Client: Which surface of the target, a Sphingomonas RelE/ParE family toxin, does this nanobody cover?

Target: MRAELSAAALRDLEAIERYWVPRDPDLYRDLTRALENTFEFLLDRPSAGSIVEKSSVRKWRIGRTPFLLFYRTKPDLLFVTRIRHQHQNWRRHN

Starting binder: QVQLQESGGGLVQAGDSLRLSCAASGRTSSIKFMGWFRQAPGKEREFVAASSTVEAYGDSVKGRFTISRNNAKNTVYLQMNSLKPEDTAVYYCVAGPSGFFGGFLRAEGYDYWGQGTQVTVSS

In silico complex, binder last:
Amino acid sequence: MRAELSAAALRDLEAIERYWVPRDPDLYRDLTRALENTFEFLLDRPSAGSIVEKSSVRKWRIGRTPFLLFYRTKPDLLFVTRIRHQHQNWRRHN
Amino acid sequence: QVQLQESGGGLVQAGDSLRLSCAASGRTSSIKFMGWFRQAPGKEREFVAASSTVEAYGDSVKGRFTISRNNAKNTVYLQMNSLKPEDTAVYYCVAGPSGFFGGFLRAEGYDYWGQGTQVTVSS
Repeated sequence: MRAELSAAALRDLEAIERYWVPRDPDLYRDLTRALENTFEFLLDRPSAGSIVEKSSVRKWRIGRTPFLLFYRTKPDLLFVTRIRHQHQNWRRHN
Repeated sequence: QVQLQESGGGLVQAGDSLRLSCAASGRTSSIKFMGWFRQAPGKEREFVAASSTVEAYGDSVKGRFTISRNNAKNTVYLQMNSLKPEDTAVYYCVAGPSGFFGGFLRAEGYDYWGQGTQVTVSS
């Protein structure tokens, strides 16, 4: 199984870096390390994330950080749709 | 120290395919990320694709380009399909021990750069 970041998830990471590196570089470093561990785990256990209300999207907290990984699973693919801070309004239309 | 050597560039017609290769040599045991940037004349460097535990693609190439990696050979490949004149650029191989999640969209996130290989797509 392989993982792929969507364009939106890549932009989420860029925005997180731009906002947090000047403000809390240790938080950003913790996020990047935790992301590596999160992918190693989820590629083994792609169904571990909680299903977001009546959708095909799963969510998973990224280590001990305040960030959530949103993803879908397909045969041989874990597709990351968003990476959001837990206090962001990630359920915009819910 | 790590050295990166690109190959596979050239002149092709719109709609054609090319496959770029990049081999890393030297102290390669610490490389976690390999990928590609490109620079068209008069433009800034643009992220094309990166590979590690996860893959990512720039918006302008998604669906047309595929990155793959052979870790045993310390080699990354870029399969470029359905080439357009807009794809004309110098393509740079990049690698680094860190920065995948923190900087792979930014050139500063990669410690090592190749010399580049020219890809020219005529209409």

Consultant: Its CDR2 loop lies along the target's strand from Arg2 to Leu5, while CDR3 covers helices bearing hydrophobic Leu10, Leu35 and Phe39 and acidic Glu17 and Glu36. Numbering is sequential along each chain, without an antibody scheme. Structures and outcomes alike are computed predictions, not measurements.

Client: Binder Glu55 forms a salt bridge with target Arg2 and backbone hydrogen bonds with Ala3 and Leu5; binder Ala56 touches target Leu5 and Leu10. Does Glu55His+Ala56Leu hold the target more firmly?

Consultant: No, it is predicted to hold much less firmly. No reliable pose emerges, so disturbed strand pairing is only a possibility.

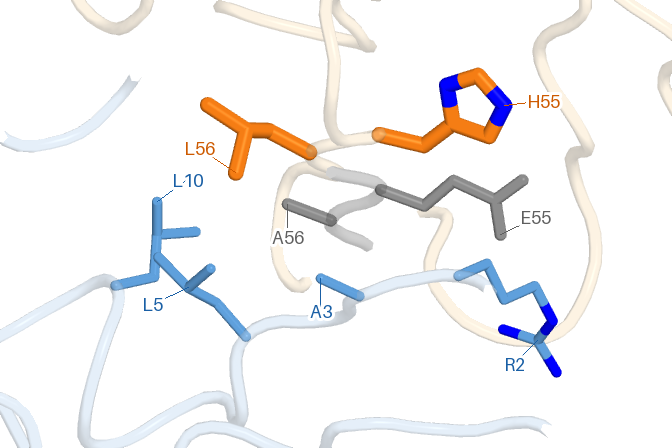
Glu55His+Ala56Leu beside target Arg2, Ala3, Leu5 and Leu10, with old side chains gray, new ones orange and target residues blue. In every panel, a dashed line is a polar contact in that particular model; some don't hold up in repeat predictions, and the text doesn't count them.

Client: Binder Val54 touches target Ala3, Glu4, Leu5 and Phe39; binder Gly99 has no stable partner. Is Val54Ala+Gly99Phe beneficial, detrimental or neutral?

Consultant: Neutral, as modelled. Alanine keeps target Ala3 and Phe39, and the new phenylalanine takes over target Glu36 from binder Phe101. Gains and losses may cancel.

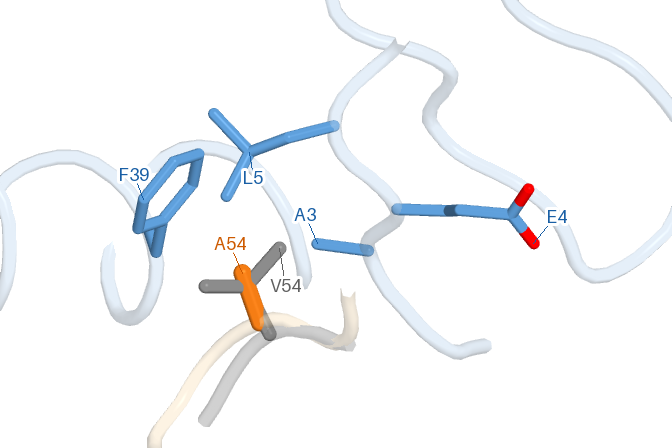
Val54Ala beside target Ala3, Glu4, Leu5 and Phe39.

Client: Neither Gly99 nor Phe100 of the binder steadily touches the target. Does Gly99Phe+Phe100Asn make it less sticky?

Consultant: No, it is predicted to be stickier, and becomes the running best. Phenylalanine meets target Glu36, and asparagine hydrogen-bonds to target Glu17 and Tyr28, though binder Leu105 leaves target Glu14. The amide plausibly suits this polar edge, but its contribution is not isolated.

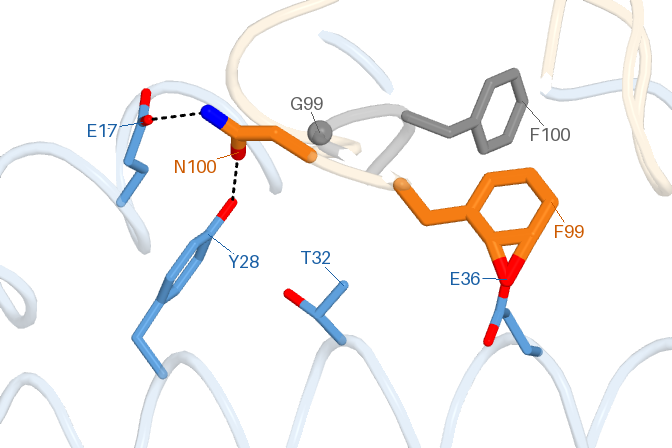
Gly99Phe+Phe100Asn beside target Glu17, Tyr28, Thr32 and Glu36.

Client: Binder Asn100 now has those bonds, and binder Glu55 pairs with target Arg2 near like-charged Glu4. Would Glu55Thr+Asn100Asp make binding worse or better?

Consultant: Worse, by prediction. Threonine keeps the backbone pairing without the salt bridge. Aspartate still bonds to target Tyr28 but brings negative charge beside Glu17, probably causing repulsion.

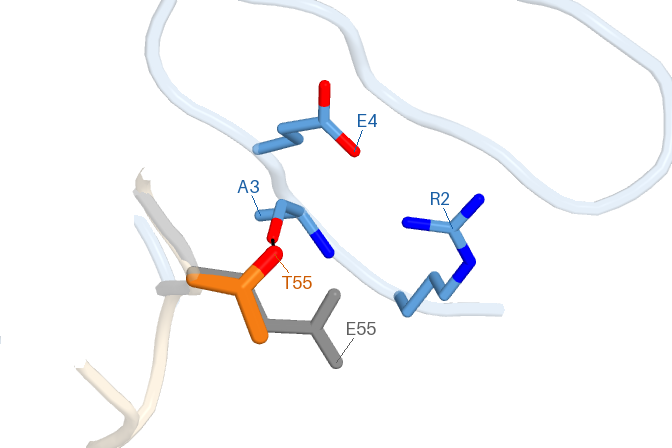
Glu55Thr beside target Arg2, Ala3 and Glu4.

Client: Binder Tyr57 rests against target Glu4, and binder Leu105 against target Leu10. Does Tyr57Pro+Leu105Ser gain or lose affinity?

Consultant: It loses a great deal of predicted affinity, with no dependable placement. Proline may distort the backbone beside the paired strand, while serine offers little hydrophobic surface.

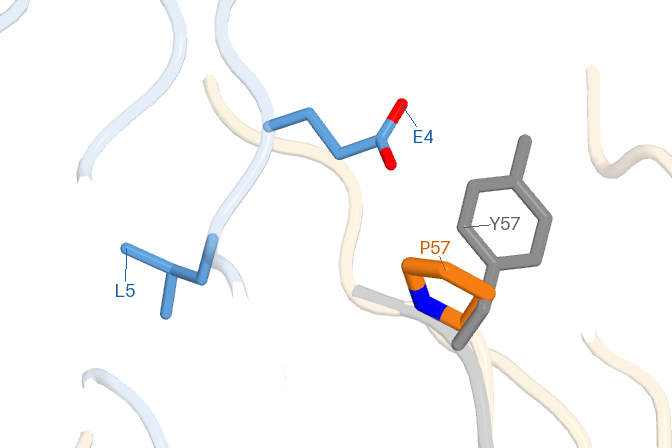
Tyr57Pro beside target Glu4 and Leu5.

Client: Binder Asp59 forms a salt bridge with target Arg11. Binder Asn100 bonds to target Glu17 and Tyr28, and binder Gly103 grazes that glutamate. Does Asp59Lys+Asn100Phe+Gly103Leu bind more firmly?

Consultant: No, far less firmly in the model. The bridge and hydrogen bonds vanish, phenylalanine shifts to target Thr32 and Glu36, and leucine only brushes target Glu17 and Tyr28. Lost polar pairing probably contributes.

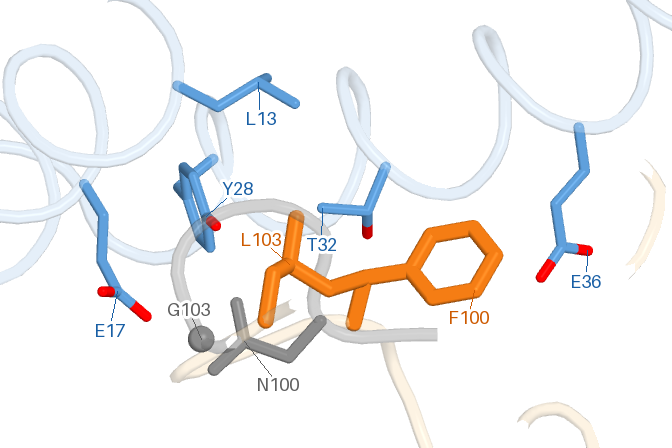
Asn100Phe+Gly103Leu beside target Glu17, Tyr28, Thr32 and Glu36.

Client: With binder Asp59 on target Arg11 and binder Leu105 on target Leu10, how would you label Asp59Glu+Leu105Phe?

Consultant: Detrimental, as computed. Glutamate keeps the bridge and touches target Ala7, while phenylalanine reaches target Leu10, Leu13 and Glu14. However, binder Asn100 loses its bond to target Glu17, so added bulk may displace the loop.

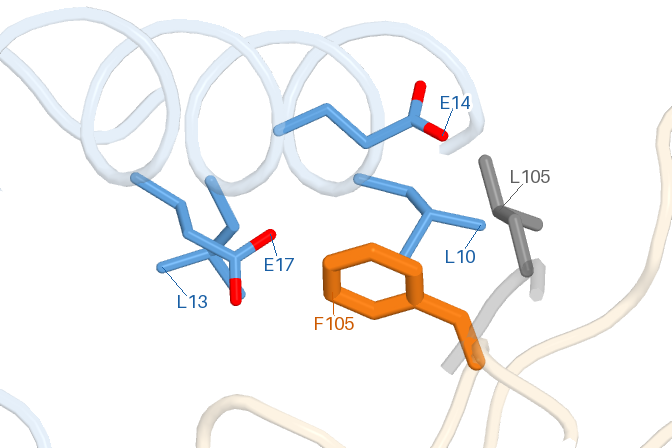
Leu105Phe beside target Leu10, Leu13, Glu14 and Glu17.

Client: Binder Val54 sits against the target's strand and Phe39, and binder Asp59 pairs with target Arg11. Is Val54Leu+Asp59Trp less sticky?

Consultant: Yes, it is expected to be much less sticky, and its position is uncertain. Leucine may crowd the strand, and tryptophan cannot form a salt bridge.

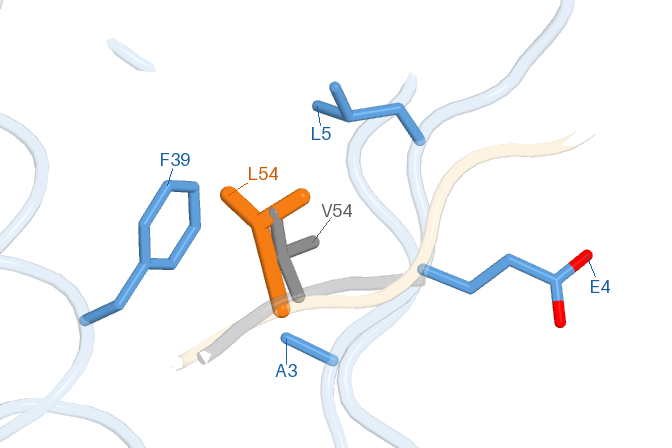
Val54Leu beside target Ala3, Glu4, Leu5 and Phe39.

Client: Binder Ala56 and Phe104 touch target Leu5 and Leu10; binder Phe101 touches target Leu13, Thr32, Leu35, Glu36 and Phe39. Would Ala56Gln+Phe101Tyr+Phe104Ile bind worse or better?

Consultant: Neither, by prediction. Glutamine bonds to target Leu5's backbone, tyrosine bonds to target Glu36 while retaining hydrophobic contacts, and isoleucine keeps target Leu10. Binder Glu55 loses its salt bridge, perhaps offsetting the new bonds.

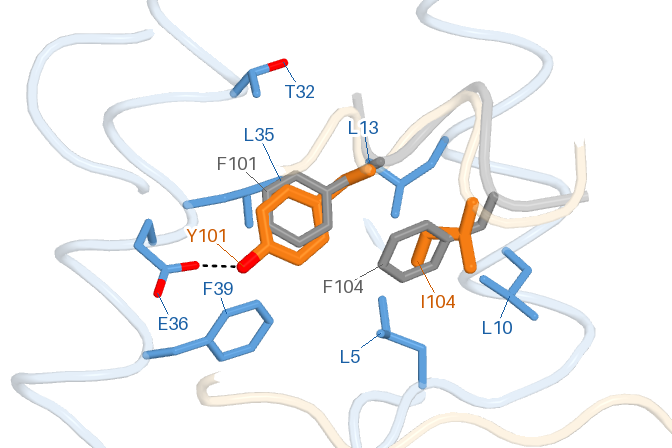
Phe101Tyr+Phe104Ile beside target Leu10, Leu13, Leu35, Glu36 and Phe39.

Client: Binder Phe99, Leu105 and Arg106 meet target Glu36, Leu10 and Glu17 respectively, the arginine through a salt bridge. Does Phe99Lys+Leu105Ile+Arg106Ser gain or lose affinity?

Consultant: Computed affinity falls sharply. Isoleucine touches target Leu10 and Glu14, but lysine finds no lasting partner, serine forfeits the bridge, and binder Phe104 leaves target Leu5. A positive charge probably needs the right placement to help here.

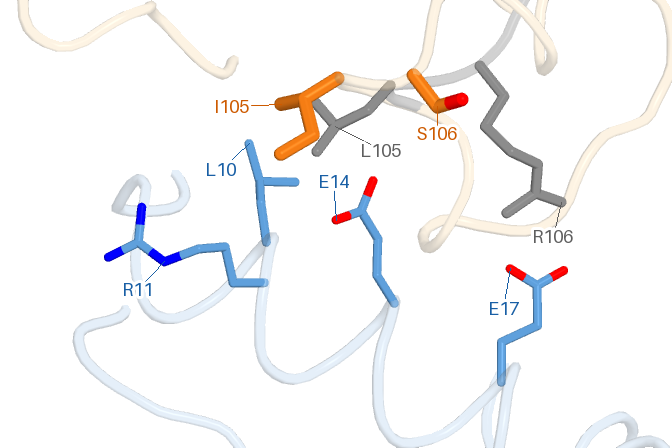
Leu105Ile+Arg106Ser beside target Leu10, Glu14 and Glu17.

Client: Asp59Trp+Asn100Gly replaces the binder's partners for target Arg11, Glu17 and Tyr28. Is the target held more firmly?

Consultant: No, less firmly, as modelled. Tryptophan makes no consistent contact and glycine merely skims target Thr32, so missing polar bonds are the likely cause. A pose survives, hinting that Val54Leu contributes to the larger loss with Val54Leu+Asp59Trp.

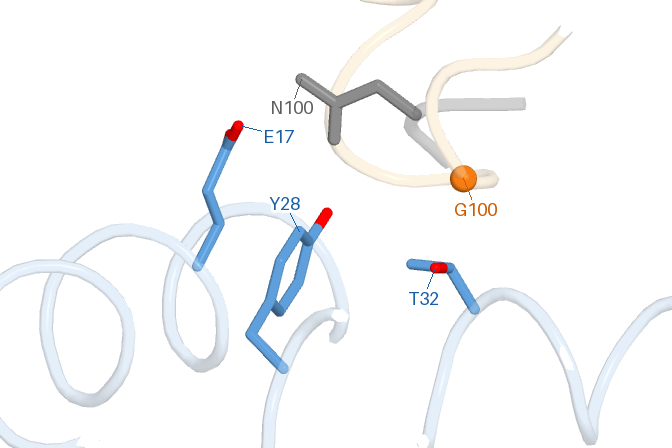
Asn100Gly beside target Glu17, Tyr28 and Thr32.

Client: Binder Tyr57 touches target Glu4, and binder Gly102's backbone bonds to target Tyr28. Which label fits Tyr57Lys+Gly102Asn?

Consultant: Strongly detrimental in the prediction, with no trustworthy pose. The loop may need glycine's small size or flexibility, although losing the tyrosine ring could also matter.

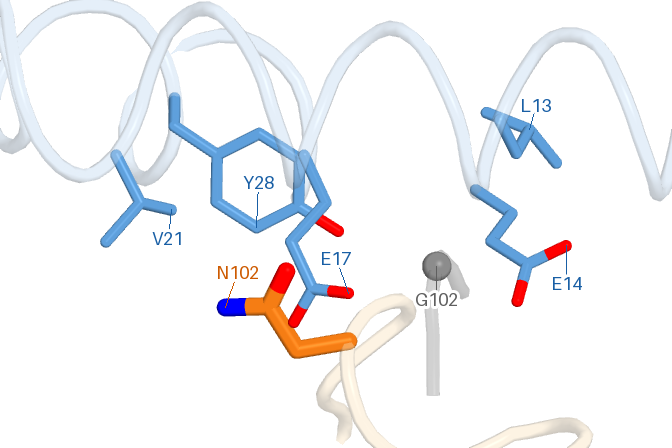
Gly102Asn, laid onto the earlier design's pose, beside target Leu13, Glu17, Val21 and Tyr28.

Client: Binder Val54 and Ala56 line the target's strand, also touching its Phe39 and Leu10 respectively. Is Val54Thr+Ala56Leu less sticky?

Consultant: Yes, far less sticky by prediction, without a clear binding arrangement. Threonine brings a hydroxyl to a largely hydrophobic spot, and leucine's branching may fit poorly. Size alone seems insufficient, since a variant with glutamine there is tolerated.

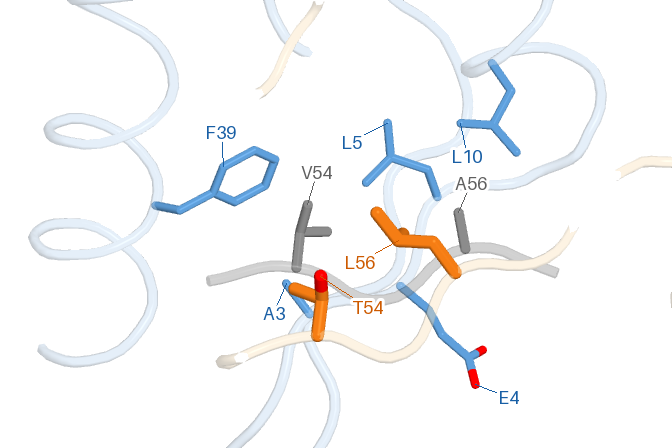
Val54Thr+Ala56Leu beside target Ala3, Leu5, Leu10 and Phe39.

Client: Binder Ala56 touches target Leu5 and Leu10, and binder Gly102 bonds to target Tyr28. Would Ala56Leu+Gly102Ser bind worse or better?

Consultant: Much worse, as computed, leaving no reliable contacts to interpret. Both positions may be cramped, but neither substitution is seen alone.

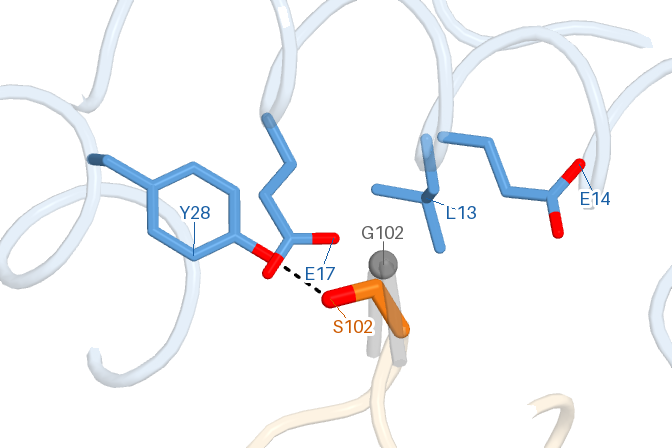
Gly102Ser beside target Leu13, Glu14, Glu17 and Tyr28.

Client: Binder Phe101 sits among target Leu13, Thr32, Leu35, Glu36 and Phe39, while binder Ala107 lacks a regular contact. Does Phe101Trp+Ala107Pro gain or lose affinity?

Consultant: It gains predicted affinity and becomes the running best. Tryptophan additionally reaches target Leu5 and bonds to target Thr32's backbone, while binder Thr53 meets target Phe39. The larger ring may fill the hydrophobic patch better; proline stays off the target but could stiffen the loop.

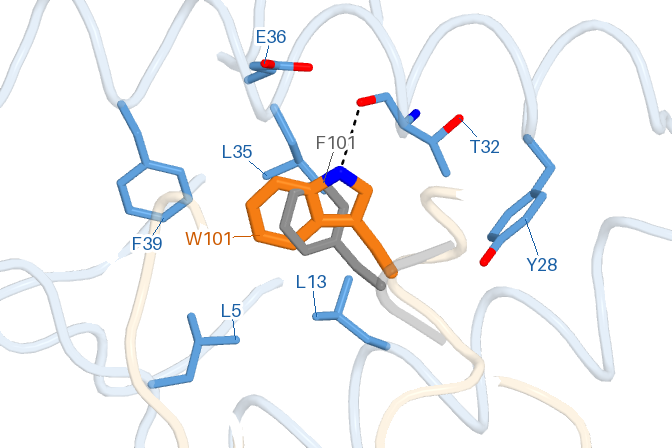
Phe101Trp beside target Leu5, Leu13, Thr32, Leu35 and Phe39.

Client: Binder Val54 touches target Ala3, Leu5 and Phe39; binder Glu55 bridges to target Arg2 near Glu4; binder Phe104 touches target Leu5 and Leu10. Does Val54Ala+Glu55Val+Phe104Val hold more firmly than the running best?

Consultant: Yes, more firmly in the model, and it is carried forward. Binder Val55 keeps the backbone pairing and rests against target Glu4 without charge repulsion. Binder Ala54 and Val104 release target Leu5, while binder Trp101 trades target Thr32 for Leu10 and a hydrogen bond to Glu36. Smaller neighbours may let the tryptophan settle, though the credit belongs to the combination.

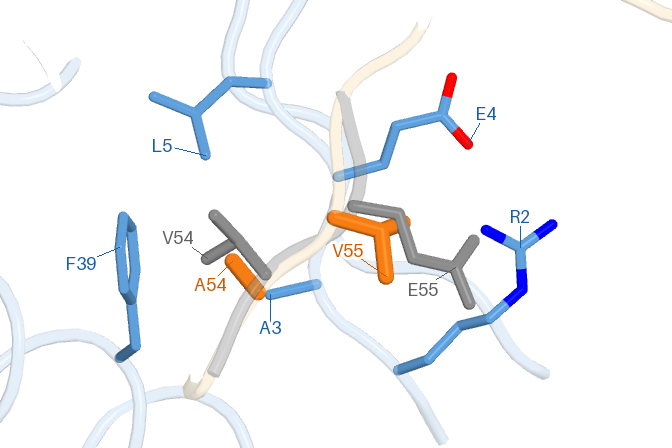
Val54Ala+Glu55Val beside target Arg2, Ala3, Glu4, Leu5 and Phe39.

Client: Binder Thr53 now bonds to target Glu36, binder Tyr57 touches target Glu4, and binder Asn100 bonds to target Glu17 and Tyr28. Is Thr53Asp+Tyr57Gln+Asn100Phe less sticky?

Consultant: Yes, predicted stickiness drops greatly, and no convincing pose remains. Aspartate may repel target Glu36, and phenylalanine cannot replace the amide's hydrogen bonds.

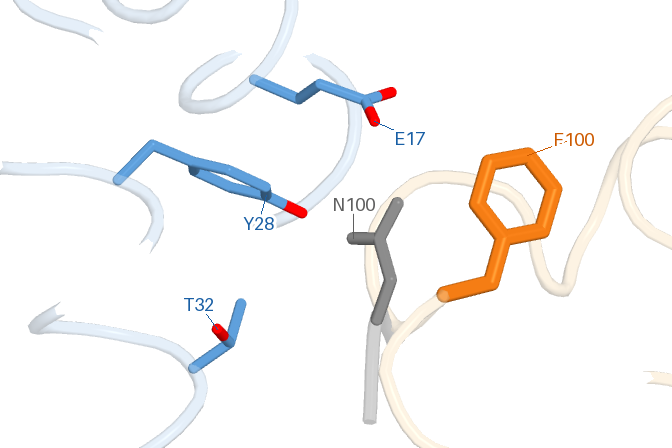
Asn100Phe beside target Glu17, Tyr28 and Thr32.

Client: Binder Leu105 touches target Leu10, and binder Arg106 bridges to target Glu17. Would Leu105Tyr+Arg106Lys make binding worse or better?

Consultant: Neither, as predicted, so the running best stays. Both contacts persist, although binder Trp101 loses target Leu35 and Phe39. Lysine apparently supplies the charge that arginine does.

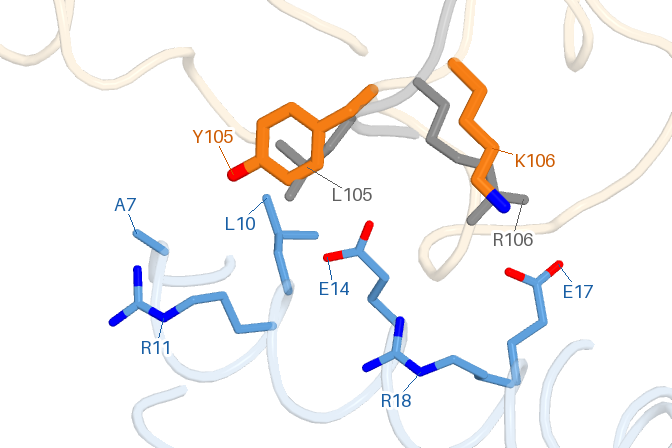
Leu105Tyr+Arg106Lys beside target Leu10, Glu14 and Glu17.

Client: Which design is best overall?

Consultant: The one combining Gly99Phe+Phe100Asn, Phe101Trp+Ala107Pro and Val54Ala+Glu55Val+Phe104Val. It is predicted to bind far better than the start, with a confidently modelled interface.

Final binder: QVQLQESGGGLVQAGDSLRLSCAASGRTSSIKFMGWFRQAPGKEREFVAASSTAVAYGDSVKGRFTISRNNAKNTVYLQMNSLKPEDTAVYYCVAGPSFNWGGVLRPEGYDYWGQGTQVTVSS

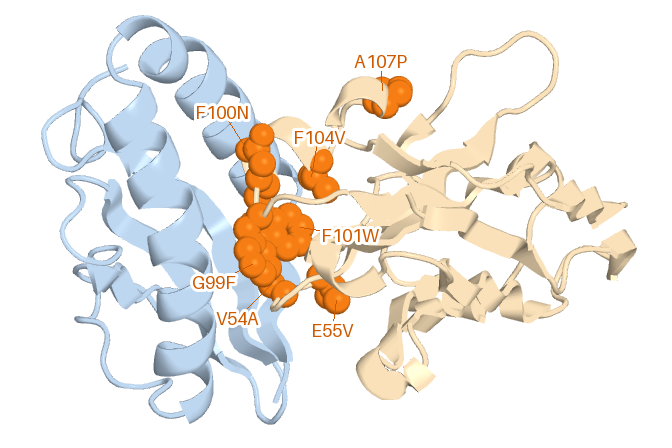
The final complex, with the target pale blue, the binder pale orange and side chains differing from the start as orange spheres.

Client: What does this target want from a binder?

Consultant: The predictions favor a large aromatic at binder position 101, with tryptophan spanning target Leu5, Leu10, Leu13, Leu35 and Phe39. Around it they favor compact hydrophobic residues at binder 54, 55, 56 and 104, with the backbone of 55 paired to the target's strand.

At the rim, they favor binder Asp59 opposite target Arg11, binder Asn100 between target Glu17 and Tyr28, and a positive residue at binder 106 for Glu17. Binder Ser52 and Thr53 offer hydrogen bonds to target Glu36, with binder Phe99 resting against it.

They argue against leucine at binder 54 or 56, replacing binder Tyr57 or Gly102, stripping those rim bonds, and placing acids beside the target's glutamates. Each of these cautions is inferred from substitutions made in combination.